# Refining a minibinder against DhaL

The target was DhaL, the ADP-binding subunit of bacterial dihydroxyacetone kinase. The binding site lay on a mostly helical face of the protein, where nonpolar side chains mixed with small polar groups and positive charges.

Target sequence: MITKSHLIEWLRACDAIYTENKTYLTQLDTAIGDADHGNNMHRGFRKVGEQLDSLADKDIGALLKAVAMTLISTVGGASGPLYGTFFLQAAGKASGLNELNAAQMADVLEAGIGGIKMRGKASAGDKTMLDAFIPALEAFRTTPDDLQTALNNAADAAEKGAEDTIPLIARKGRASYLGERSRGHKDPGATSAAMMLRELAKAAEGDA

Starting binder, a helical miniprotein of 75 residues: NELKELLRNATTAEDFRRAMRELRTSGADDEEELEIYDLMLAAFARIRREEPDLTEEDSEEMFLAILAYSQAIMQ

Computed backbone of the complex, before any changes:
């Protein structure tokens, strides 16, 4: 089971990881974007981190709703609407729950990824965050009876998916204006998505 | 059009409510759905920044409207 305490630790870890990697993510974004992805993720998740103590009593749906409202209001660039929509849809699937089993976690992830697909009009292979999220969900579902293995599989697949963006030509977002010149650069959105999923797998390893 | 202008200019939860009444009355073309969605997100962000005594109830009402609209787009 993933508990609301695991999700709070996860979000605290996201604040920490995007703070630590602000410069790296911005360097990736400099190559094929507008040099602000690390700053945007840091700003949004720092604000989430500041609210976590006040959210400790909420169910998972209410927690994810607060995250969505915060990210919609604070993350700039394309990532704001995309992550805002991810958490908006995820919250809709977790209403009233204080823990998630593997099937419920898959439904939450699928809803969030569906929101990104709807908002971004993107598919796997377009050199976006979906190149981490889509293979992660597929890998998550390969071990439906073992939640921790499913989370580790998702994180592994997300990290590979982000690496696999390097040879791609961007077909979406600001990077698409570069054409062939986008090839050879790791996608910052896929990279930050992989970090998020790795931190979820790590947080869920805590004493459940 | 009227819905888009209401959303672009919304600075309070009441302004957002007015826009939602217009959406209910007039609807939105399928081709404008993502533009309307983006305007709703932008209005939500702006209202949370600028309305001084925004209540949690008003924030939740706007959030639920945005969620409902996004789910309608996804169908």
């Amino acid at each position: 089971m993933i508990t609301k305490s695991h999700l709070i630790e996860w979000l605290r870890a996201c604040d920490a990881i995007y703070t630590e990697n602000k410069t790296y993510l911005t360097q990736l974004d400099t190559a094929i974007g507008d040099a602000d992805h690390g700053n945007n993720m840091h700003r949004g998740f720092r604000k989430v981190g500041e609210q976590l103590d006040s959210l400790a009593d909420k169910d998972i749906g209410a927690l994810l709703k607060a995250v969505a409202m915060t990210l919609i209001s604070t993350v700039g660039g394309a990532s704001g609407p995309l992550y805002g929509t991810f958490f908006l849809q995820a919250a809709g699937k977790a209403s009233g729950l204080n823990e998630l089993n593997a099937a419920q976690m898959a439904d939450v992830l699928e809803a969030g990824i569906g929101g990104i697909k709807m908002r971004g009009k993107a598919s796997a292979g377009d050199k976006t965050m979906l190149d981490a999220f889509i293979p992660a969900l597929e890998a998550f579902r390969t071990t439906p009876d073992d939640l921790q293995t499913a989370l580790n599989n998702a994180a592994d697949a997300a990290e590979k998916g982000a690496e696999d963006t390097i040879p791609l030509i961007a077909r979406k977002g600001r990077a698409s204006y570069l054409g062939e010149r986008s090839r050879g650069h790791k996608d910052p959105g896929a990279t930050s998505a992989a970090m998020m999923l790795r931190e979820l797998a790590k947080a869920a390893e805590g004493d459940a | 059009n009227e819905l888009k202008e209401l959303l672009r200019n919304a600075t309070t939860a009441e302004d957002f409510r007015r826009a939602m009444r217009e959406l209910r009355t007039s609807g939105a073309d399928d081709e404008e759905e993502l533009e309307i969605y983006d305007l709703m997100l932008a209005a939500f962000a702006r209202i949370r920044r600028e309305e001084p005594d925004l209540t949690e109830e008003d924030s939740e009402e706007m959030f639920l409207a945005i969620l409902a609209y996004s789910q309608a787009i996804m169908q």

All structures and binding outcomes described here were computed, and none was measured in an experiment.

The binder met the target with its third and fourth helices. The target offered M69, I72, L88 and M118 as nonpolar surfaces, S73, T85 and Q89 as hydrogen-bond partners, and K65 and R119 as partners for salt bridges. Each round introduced one or more mutations into the incumbent, meaning the best design so far, and the variant was judged against it. Mutated positions always belong to the binder.

## The middle of the interface

Round 1 combined Y37F, D38N and F63L. In the starting binder, Y37 hydrogen-bonded to the target's T85 and lay against T85, M118 and R119. Binder D38 formed a salt bridge with that same arginine, while F63 sat among the target's K65, A68, M69 and L88.

The modelled interaction became much weaker, and the starting design remained the incumbent. F37 kept its packing but lost the hydrogen bond, N38 replaced the salt bridge with a hydrogen bond, and L63 no longer reached the target's A68. Binder L34 picked up a contact with the target's R119. Any of the losses could have mattered, and this round could not separate them.

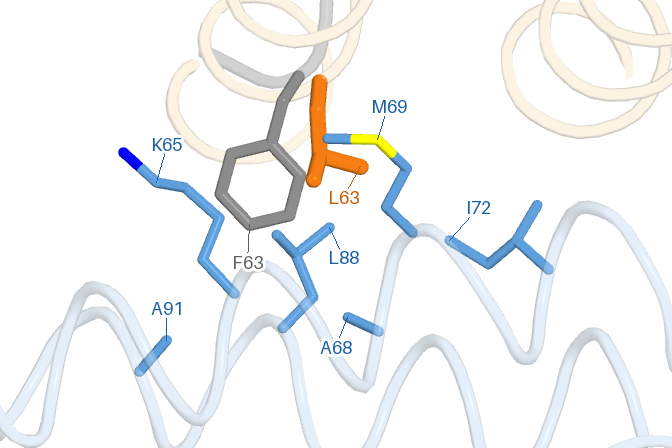
F63L is shown among target residues K65, A68, M69, I72, L88 and A91, with the old side chain in gray, the new one in orange and the target's residues in blue. Dashes in these pictures mark polar contacts in a single prediction; the text goes by what most predictions agree on, which may be fewer bonds.

Round 2 made the single mutation L41F in helix 3, where the leucine rested against the target's I72 and P81.

This weakened the modelled interaction sharply, so leucine stayed. The phenylalanine still touched the target's I72 but left P81 for G84 and L88. Binder Y37 also gained L88, whereas binder F44 and A45 lost I72, and R48 lost its hydrogen bond to the target's S73. The larger ring probably disturbed the seating of the following helical turns. A mutation can gain contacts of its own while costing its neighbours theirs.

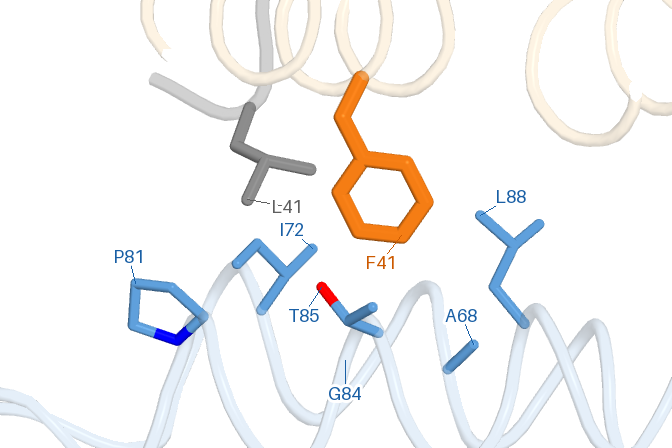
L41F is shown with the target's A68, I72, P81, G84, T85 and L88.

## Helix 4 and the surface beneath it

Round 3 tested L67Y. The binder's leucine lay against L88 and Q89 of the target.

The modelled interaction grew stronger, and the L67Y variant became the incumbent. Tyrosine kept both partners and extended to the target's G92. One turn along the binder helix, Q71 gained a hydrogen bond to the target's Q89, although binder A45 lost touch with the target's I72. Glycine has no side chain and leaves a shallow hollow on a helix, which a flat ring can cover. That extra coverage and the new hydrogen bond were plausible sources of the gain.

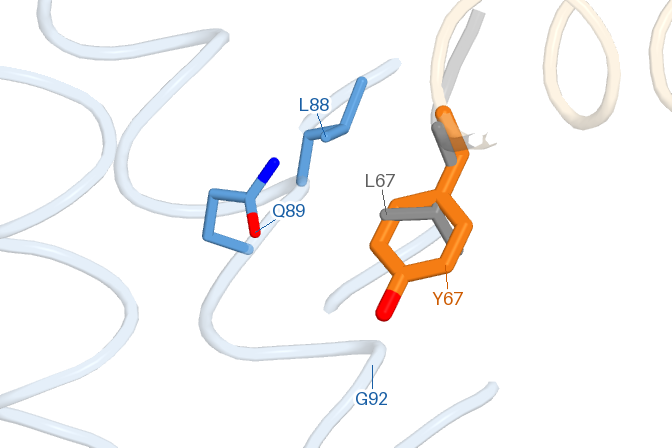
L67Y is shown beside the target's L88, Q89 and G92.

Round 4 introduced I73Y near the end of the same helix, where isoleucine touched the target's M118.

The result was a far weaker modelled interaction, and the mutation was dropped. Y73 still touched M118, but binder L34 and Y37 both lost that methionine, and Y67 lost the target's Q89. Helix 3 gained contacts with the target's R119, T85 and I72, which did not compensate. Several binder side chains shared M118, and enlarging one of them seems to have crowded out others.

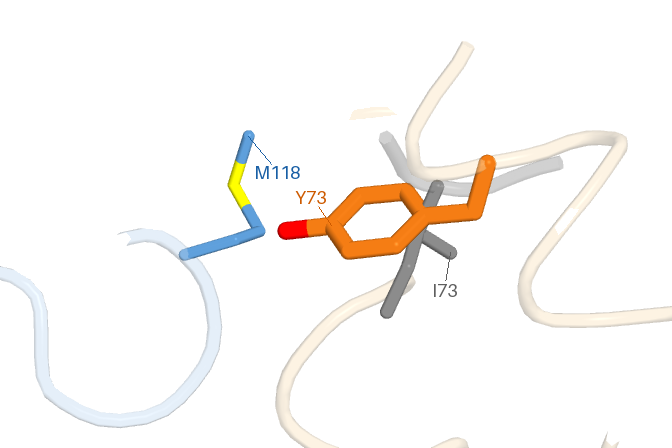
I73Y is shown next to the target's M118.

In round 5, Y67A replaced the tyrosine that spanned the target's L88, Q89 and G92.

With alanine there, the modelled interaction was weaker, so Y67 was retained. A67 reached only L88, while binder A45 regained the target's I72. Together with the leucine comparison, this suggested that position 67 benefited from a side chain long enough to lie across Q89 and reach G92.

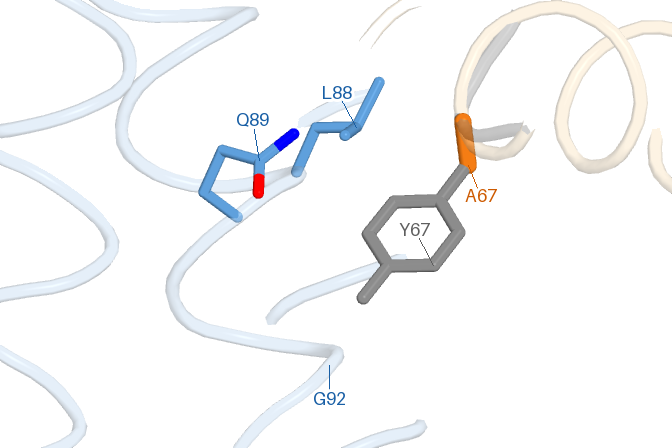
Y67A is shown with target residues L88, Q89 and G92.

## Helix 3 against the target's M118 and R119

Round 6 tried Y37F alone. In the incumbent, this tyrosine hydrogen-bonded to the target's T85 and leaned on M118 and R119.

Removing the hydroxyl weakened the modelled interaction, and tyrosine kept its place. The phenylalanine ring made contact with the target's T85, L88, M118 and R119, but it could not form the hydrogen bond. Broader packing apparently did not repay the loss of a polar partner for the threonine. The setback was smaller than in round 1, hinting that the other mutations there had added to the cost, although the incumbent had changed in between.

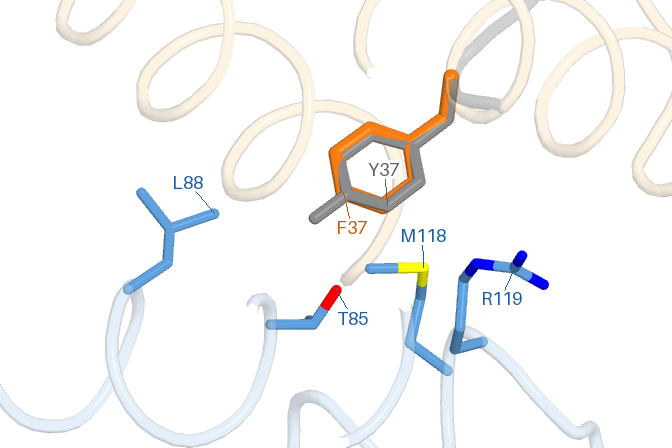
Y37F is shown among the target's T85, L88, M118 and R119.

Round 7 made L34E, changing a binder leucine that lay against the target's M118 and K121.

The modelled interaction got weaker, and the incumbent stood. Glutamate left both of those partners, touched the target's R119 and hydrogen-bonded to the backbone of G120. Binder Y37 gained packing against the target's T85, while D38 lost its packing against R119. Despite the nearby positive charges, E34 formed no salt bridge. Methionine and the carbon stem of lysine offer nonpolar surface, which leucine probably served better.

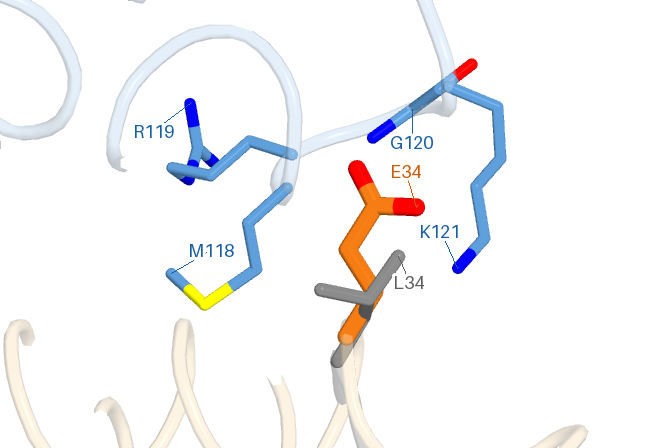
L34E is shown with the target's M118, R119, G120 and K121.

Round 8 substituted the same leucine, still against the target's M118 and K121, through L34F.

A weaker modelled interaction followed, and the mutation was not kept. Phenylalanine had the same partners as leucine, and nothing changed elsewhere, so the contacts did not explain the result.

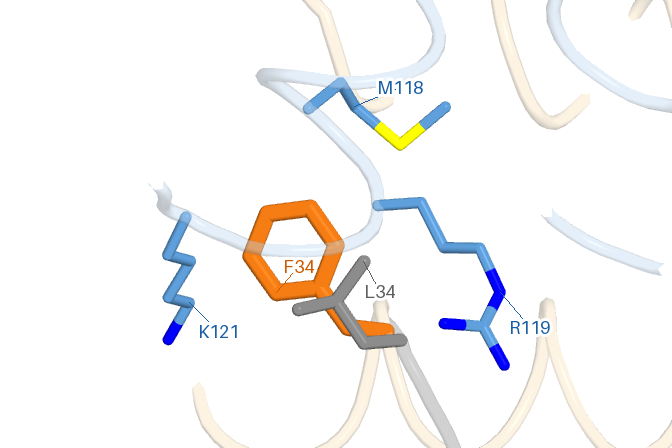
L34F is shown beside the target's M118, R119 and K121.

Round 9 tested L34Y, placing a ring with a hydroxyl where leucine met the target's M118 and K121.

Here too the modelled interaction weakened, leaving the incumbent in place. Tyrosine retained both partners, and binder Y37 and A45 even gained packing against the target's T85 and I72, respectively. Again the contacts gave no explanation. Since both aromatic residues fared worse than leucine, a bulky, rigid ring may have suited this position poorly.

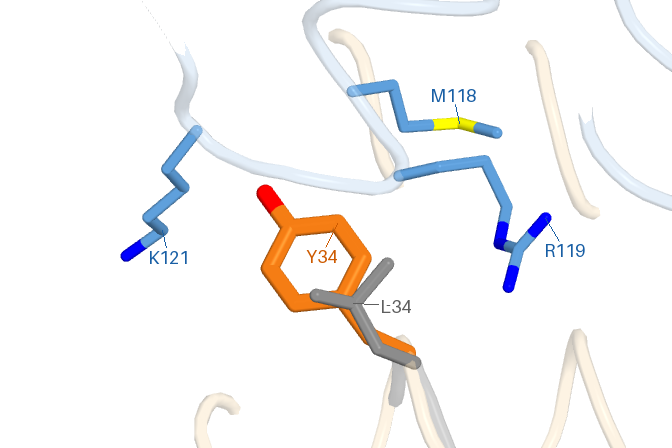
L34Y is shown with target residues M118, R119 and K121.

Round 10 combined E2L, A13I and L34I. Binder E2 in helix 1 and A13 in helix 2 had no consistent contact with the target, while L34 touched its M118 and K121.

The modelled interaction strengthened, and all three mutations joined L67Y in the new incumbent. I34 kept the leucine's partners and added the target's R119. Binder Y37 gained packing against the target's T85, and M74 lost its contact with Q89. Neither L2 nor I13 engaged the target. The branching of isoleucine may have fitted the site well, or the other mutations may have influenced the binder's own fold. None was tested alone, so the credit belonged to the set.

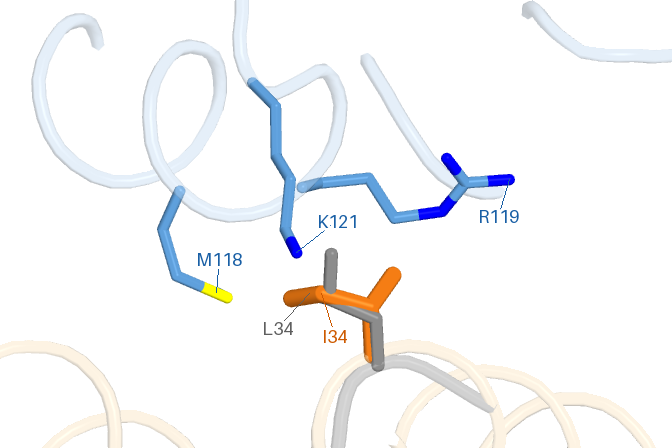
L34I is shown against the target's M118, R119 and K121.

## The rim, the central patch and the scaffold behind them

Round 11 made E60D, shortening the binder glutamate that formed a salt bridge with the target's K65.

The modelled interaction was essentially unchanged, and the incumbent kept E60. Aspartate formed the same salt bridge. Lysine is long and flexible, so it could probably meet a carboxylate on either length of side chain.

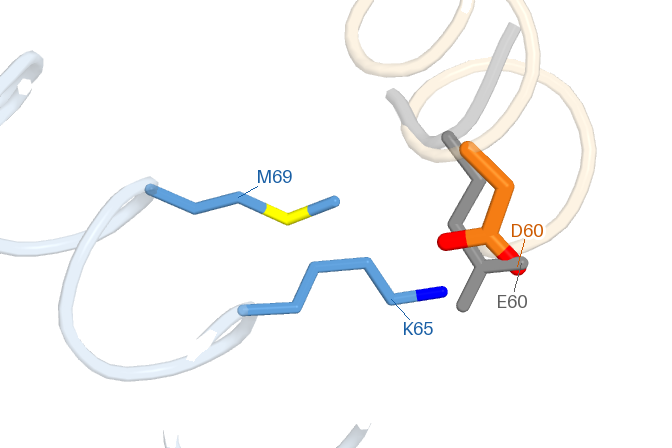
E60D is shown near the target's K65 and M69.

Round 12 brought together Y37F, L41K and F44H along helix 3. Binder Y37 hydrogen-bonded to the target's T85 and touched T85, M118 and R119. L41 covered the target's I72 and P81, and F44 covered its M69 and I72.

The modelled interaction was far weaker, and the variant was discarded. It could not be placed on the target with any certainty, so no new contacts could be assigned. A likely reason was that the set put a charge and a polar ring against a nonpolar patch while also removing the tyrosine's hydroxyl. Only Y37F had been shown to carry a cost on its own.

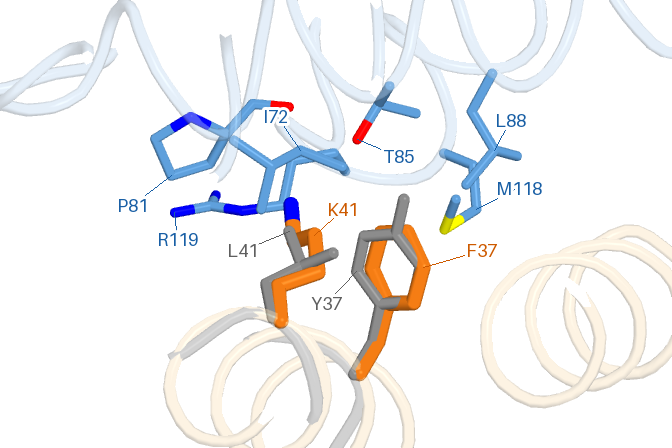
L41K and Y37F are shown with the variant laid onto the earlier design's pose, beside the target's I72, P81, T85, L88, M118 and R119.

Round 13 tried E14D in the binder's helix 2, at a position with no lasting target contact.

The strength of the modelled interaction held about level, and the mutation was not carried forward. Aspartate did not engage the target either. Keeping the charge at a position outside the interface presumably altered little that the target could sense.

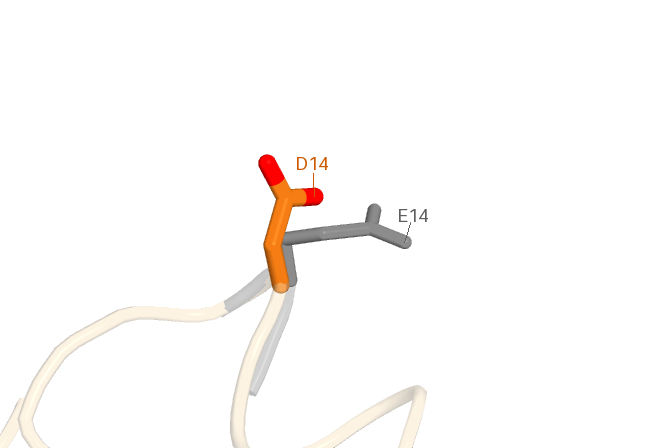
E14D is shown on the binder, with no target residue close enough to be drawn.

Round 14 combined E33Q, E60D and Y69F. Of these binder residues, only E60 had a regular partner on the target, through its salt bridge to K65.

There was no appreciable change in the modelled interaction, and the incumbent stayed. D60 preserved the salt bridge, while Q33 and F69 remained out of steady contact. Binder S59 and S70 gained contacts with the target's M69 and M118, respectively, and I34 lost the target's R119. These shifts may have been minor or may have offset one another.

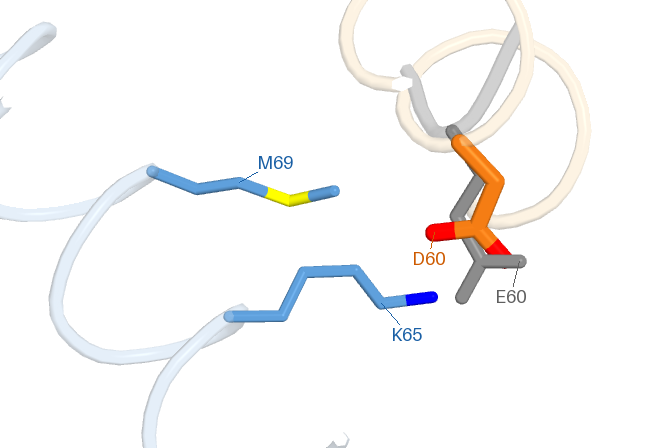
E60D is shown with target residues K65 and M69.

Round 15 introduced Y37W, F44S and S70A. Binder Y37 lay against the target's T85, M118 and R119 and hydrogen-bonded to the threonine. F44 rested on the target's M69 and I72, and S70 hydrogen-bonded to its Q89.

Together they weakened the modelled interaction greatly, and none was kept. The prediction gave no reliable arrangement of the complex from which to read contacts. Chemically, the set removed the hydroxyls that had bonded to the target, enlarged one ring and replaced another with a small polar group. Any of these changes might have undermined the fit.

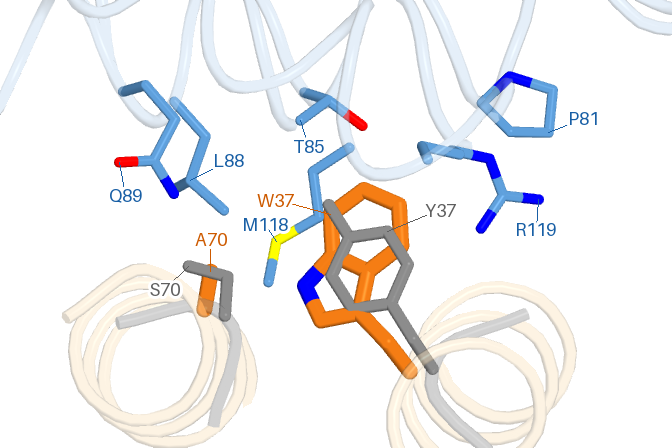
Y37W and S70A are shown with the target's P81, T85, L88, Q89, M118 and R119.

Round 16 tested E57A, removing a charge from helix 4 at a position that made no consistent contact with the target.

The modelled interaction stayed much the same, so the incumbent retained E57. Alanine found no target partner either, suggesting that this glutamate contributed little to the predicted binding.

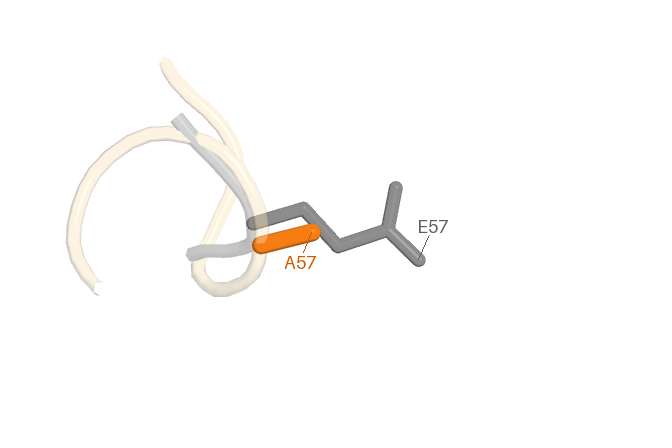
E57A is shown on the binder, with no target residue near enough to appear.

Round 17 combined L41Y, F44L and F63L. Binder L41 touched the target's I72 and P81, F44 touched its M69 and I72, and F63 nestled among its K65, A68, M69 and L88.

The modelled interaction came out much weaker, and the set was rejected. Y41 kept the target's I72 and exchanged P81 for T85, hydrogen-bonding to both its side chain and its backbone. L44 lost the target's I72, and L63 lost A68. Binder S59 gained the target's M69, while D38 lost its packing against R119. The new hydrogen bonds apparently could not make up for a poorer nonpolar fit, although no single mutation could be blamed.

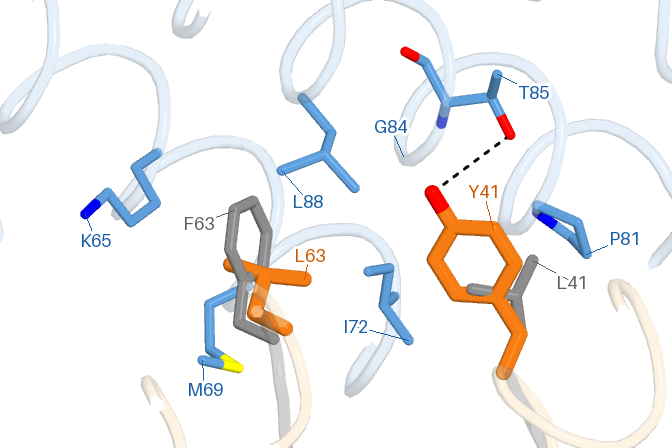
F63L and L41Y are shown among the target's K65, M69, I72, P81, G84, T85 and L88.

Round 18 made I34V, trimming one carbon from the binder isoleucine that touched the target's M118, R119 and K121.

This left the modelled interaction about as strong as before, and I34 remained. Valine touched only R119. Binder M74 regained the target's Q89, and D38 lost its packing against R119. The contacts did not explain why so little changed. Across all the variants at position 34, a compact aliphatic side chain seemed to matter more than any particular partner.

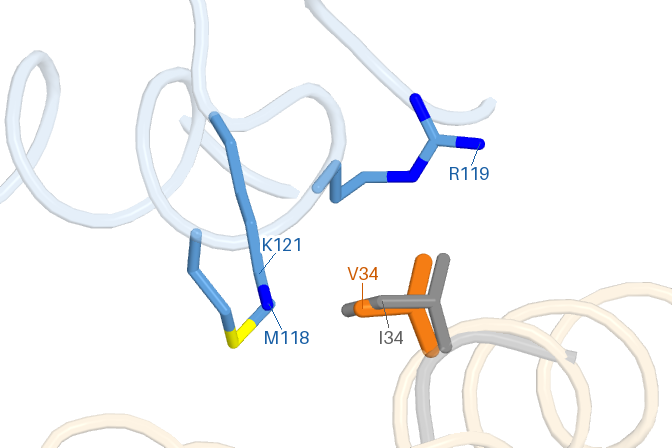
I34V is shown beside the target's M118, R119 and K121.

## The interface as a whole

The best design was the incumbent from round 10, carrying E2L, A13I, L34I and L67Y. Its modelled interaction was much stronger than that of the starting design, and its interface was predicted with confidence.

Final binder sequence: NLLKELLRNATTIEDFRRAMRELRTSGADDEEEIEIYDLMLAAFARIRREEPDLTEEDSEEMFLAIYAYSQAIMQ

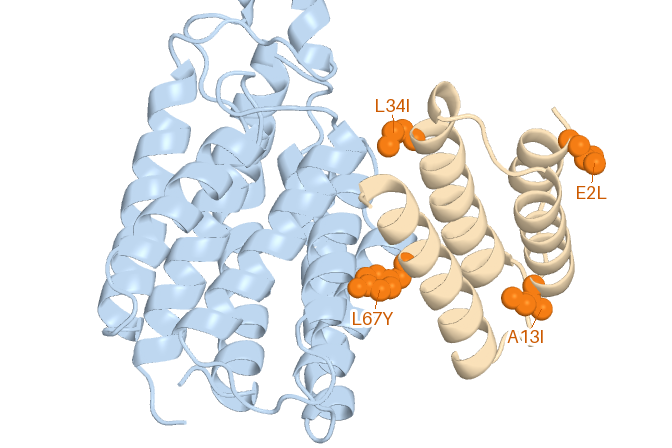
The whole final complex is shown with the target in pale blue, the binder in pale orange and the side chains that differ from the start as orange spheres.

On binder helix 3, the predictions favored a compact aliphatic residue at position 34, near the target's M118, R119 and K121, with isoleucine and valine about equal. At position 37 they preferred tyrosine, whose hydroxyl bonded to the target's T85. On helix 4 they preferred tyrosine at position 67 over leucine or alanine, probably because it stretched from the target's L88 to G92. Either acidic residue at position 60 could pair with the target's K65.

Binder L41, F44, F63 and I66 covered the nonpolar surface around the target's M69, I72 and L88, while I73 and M74 lay against its M118. Polar links ran from binder D38 to the target's R119, from R48 to its S73, and from S70 and Q71 to its Q89. Among these binder positions, only 41 and 73 were mutated alone, so the case for the others rested on modelled contacts or combined mutations.

The predictions argued against aromatic rings at binder positions 34, 41 and 73, glutamate at 34, and loss of the hydroxyl at 37. They also disfavored every combination that replaced F44 or F63. Overall, they favored a binder that kept its central packing and polar partners and added bulk only where the target appeared to have room, as it did over G92.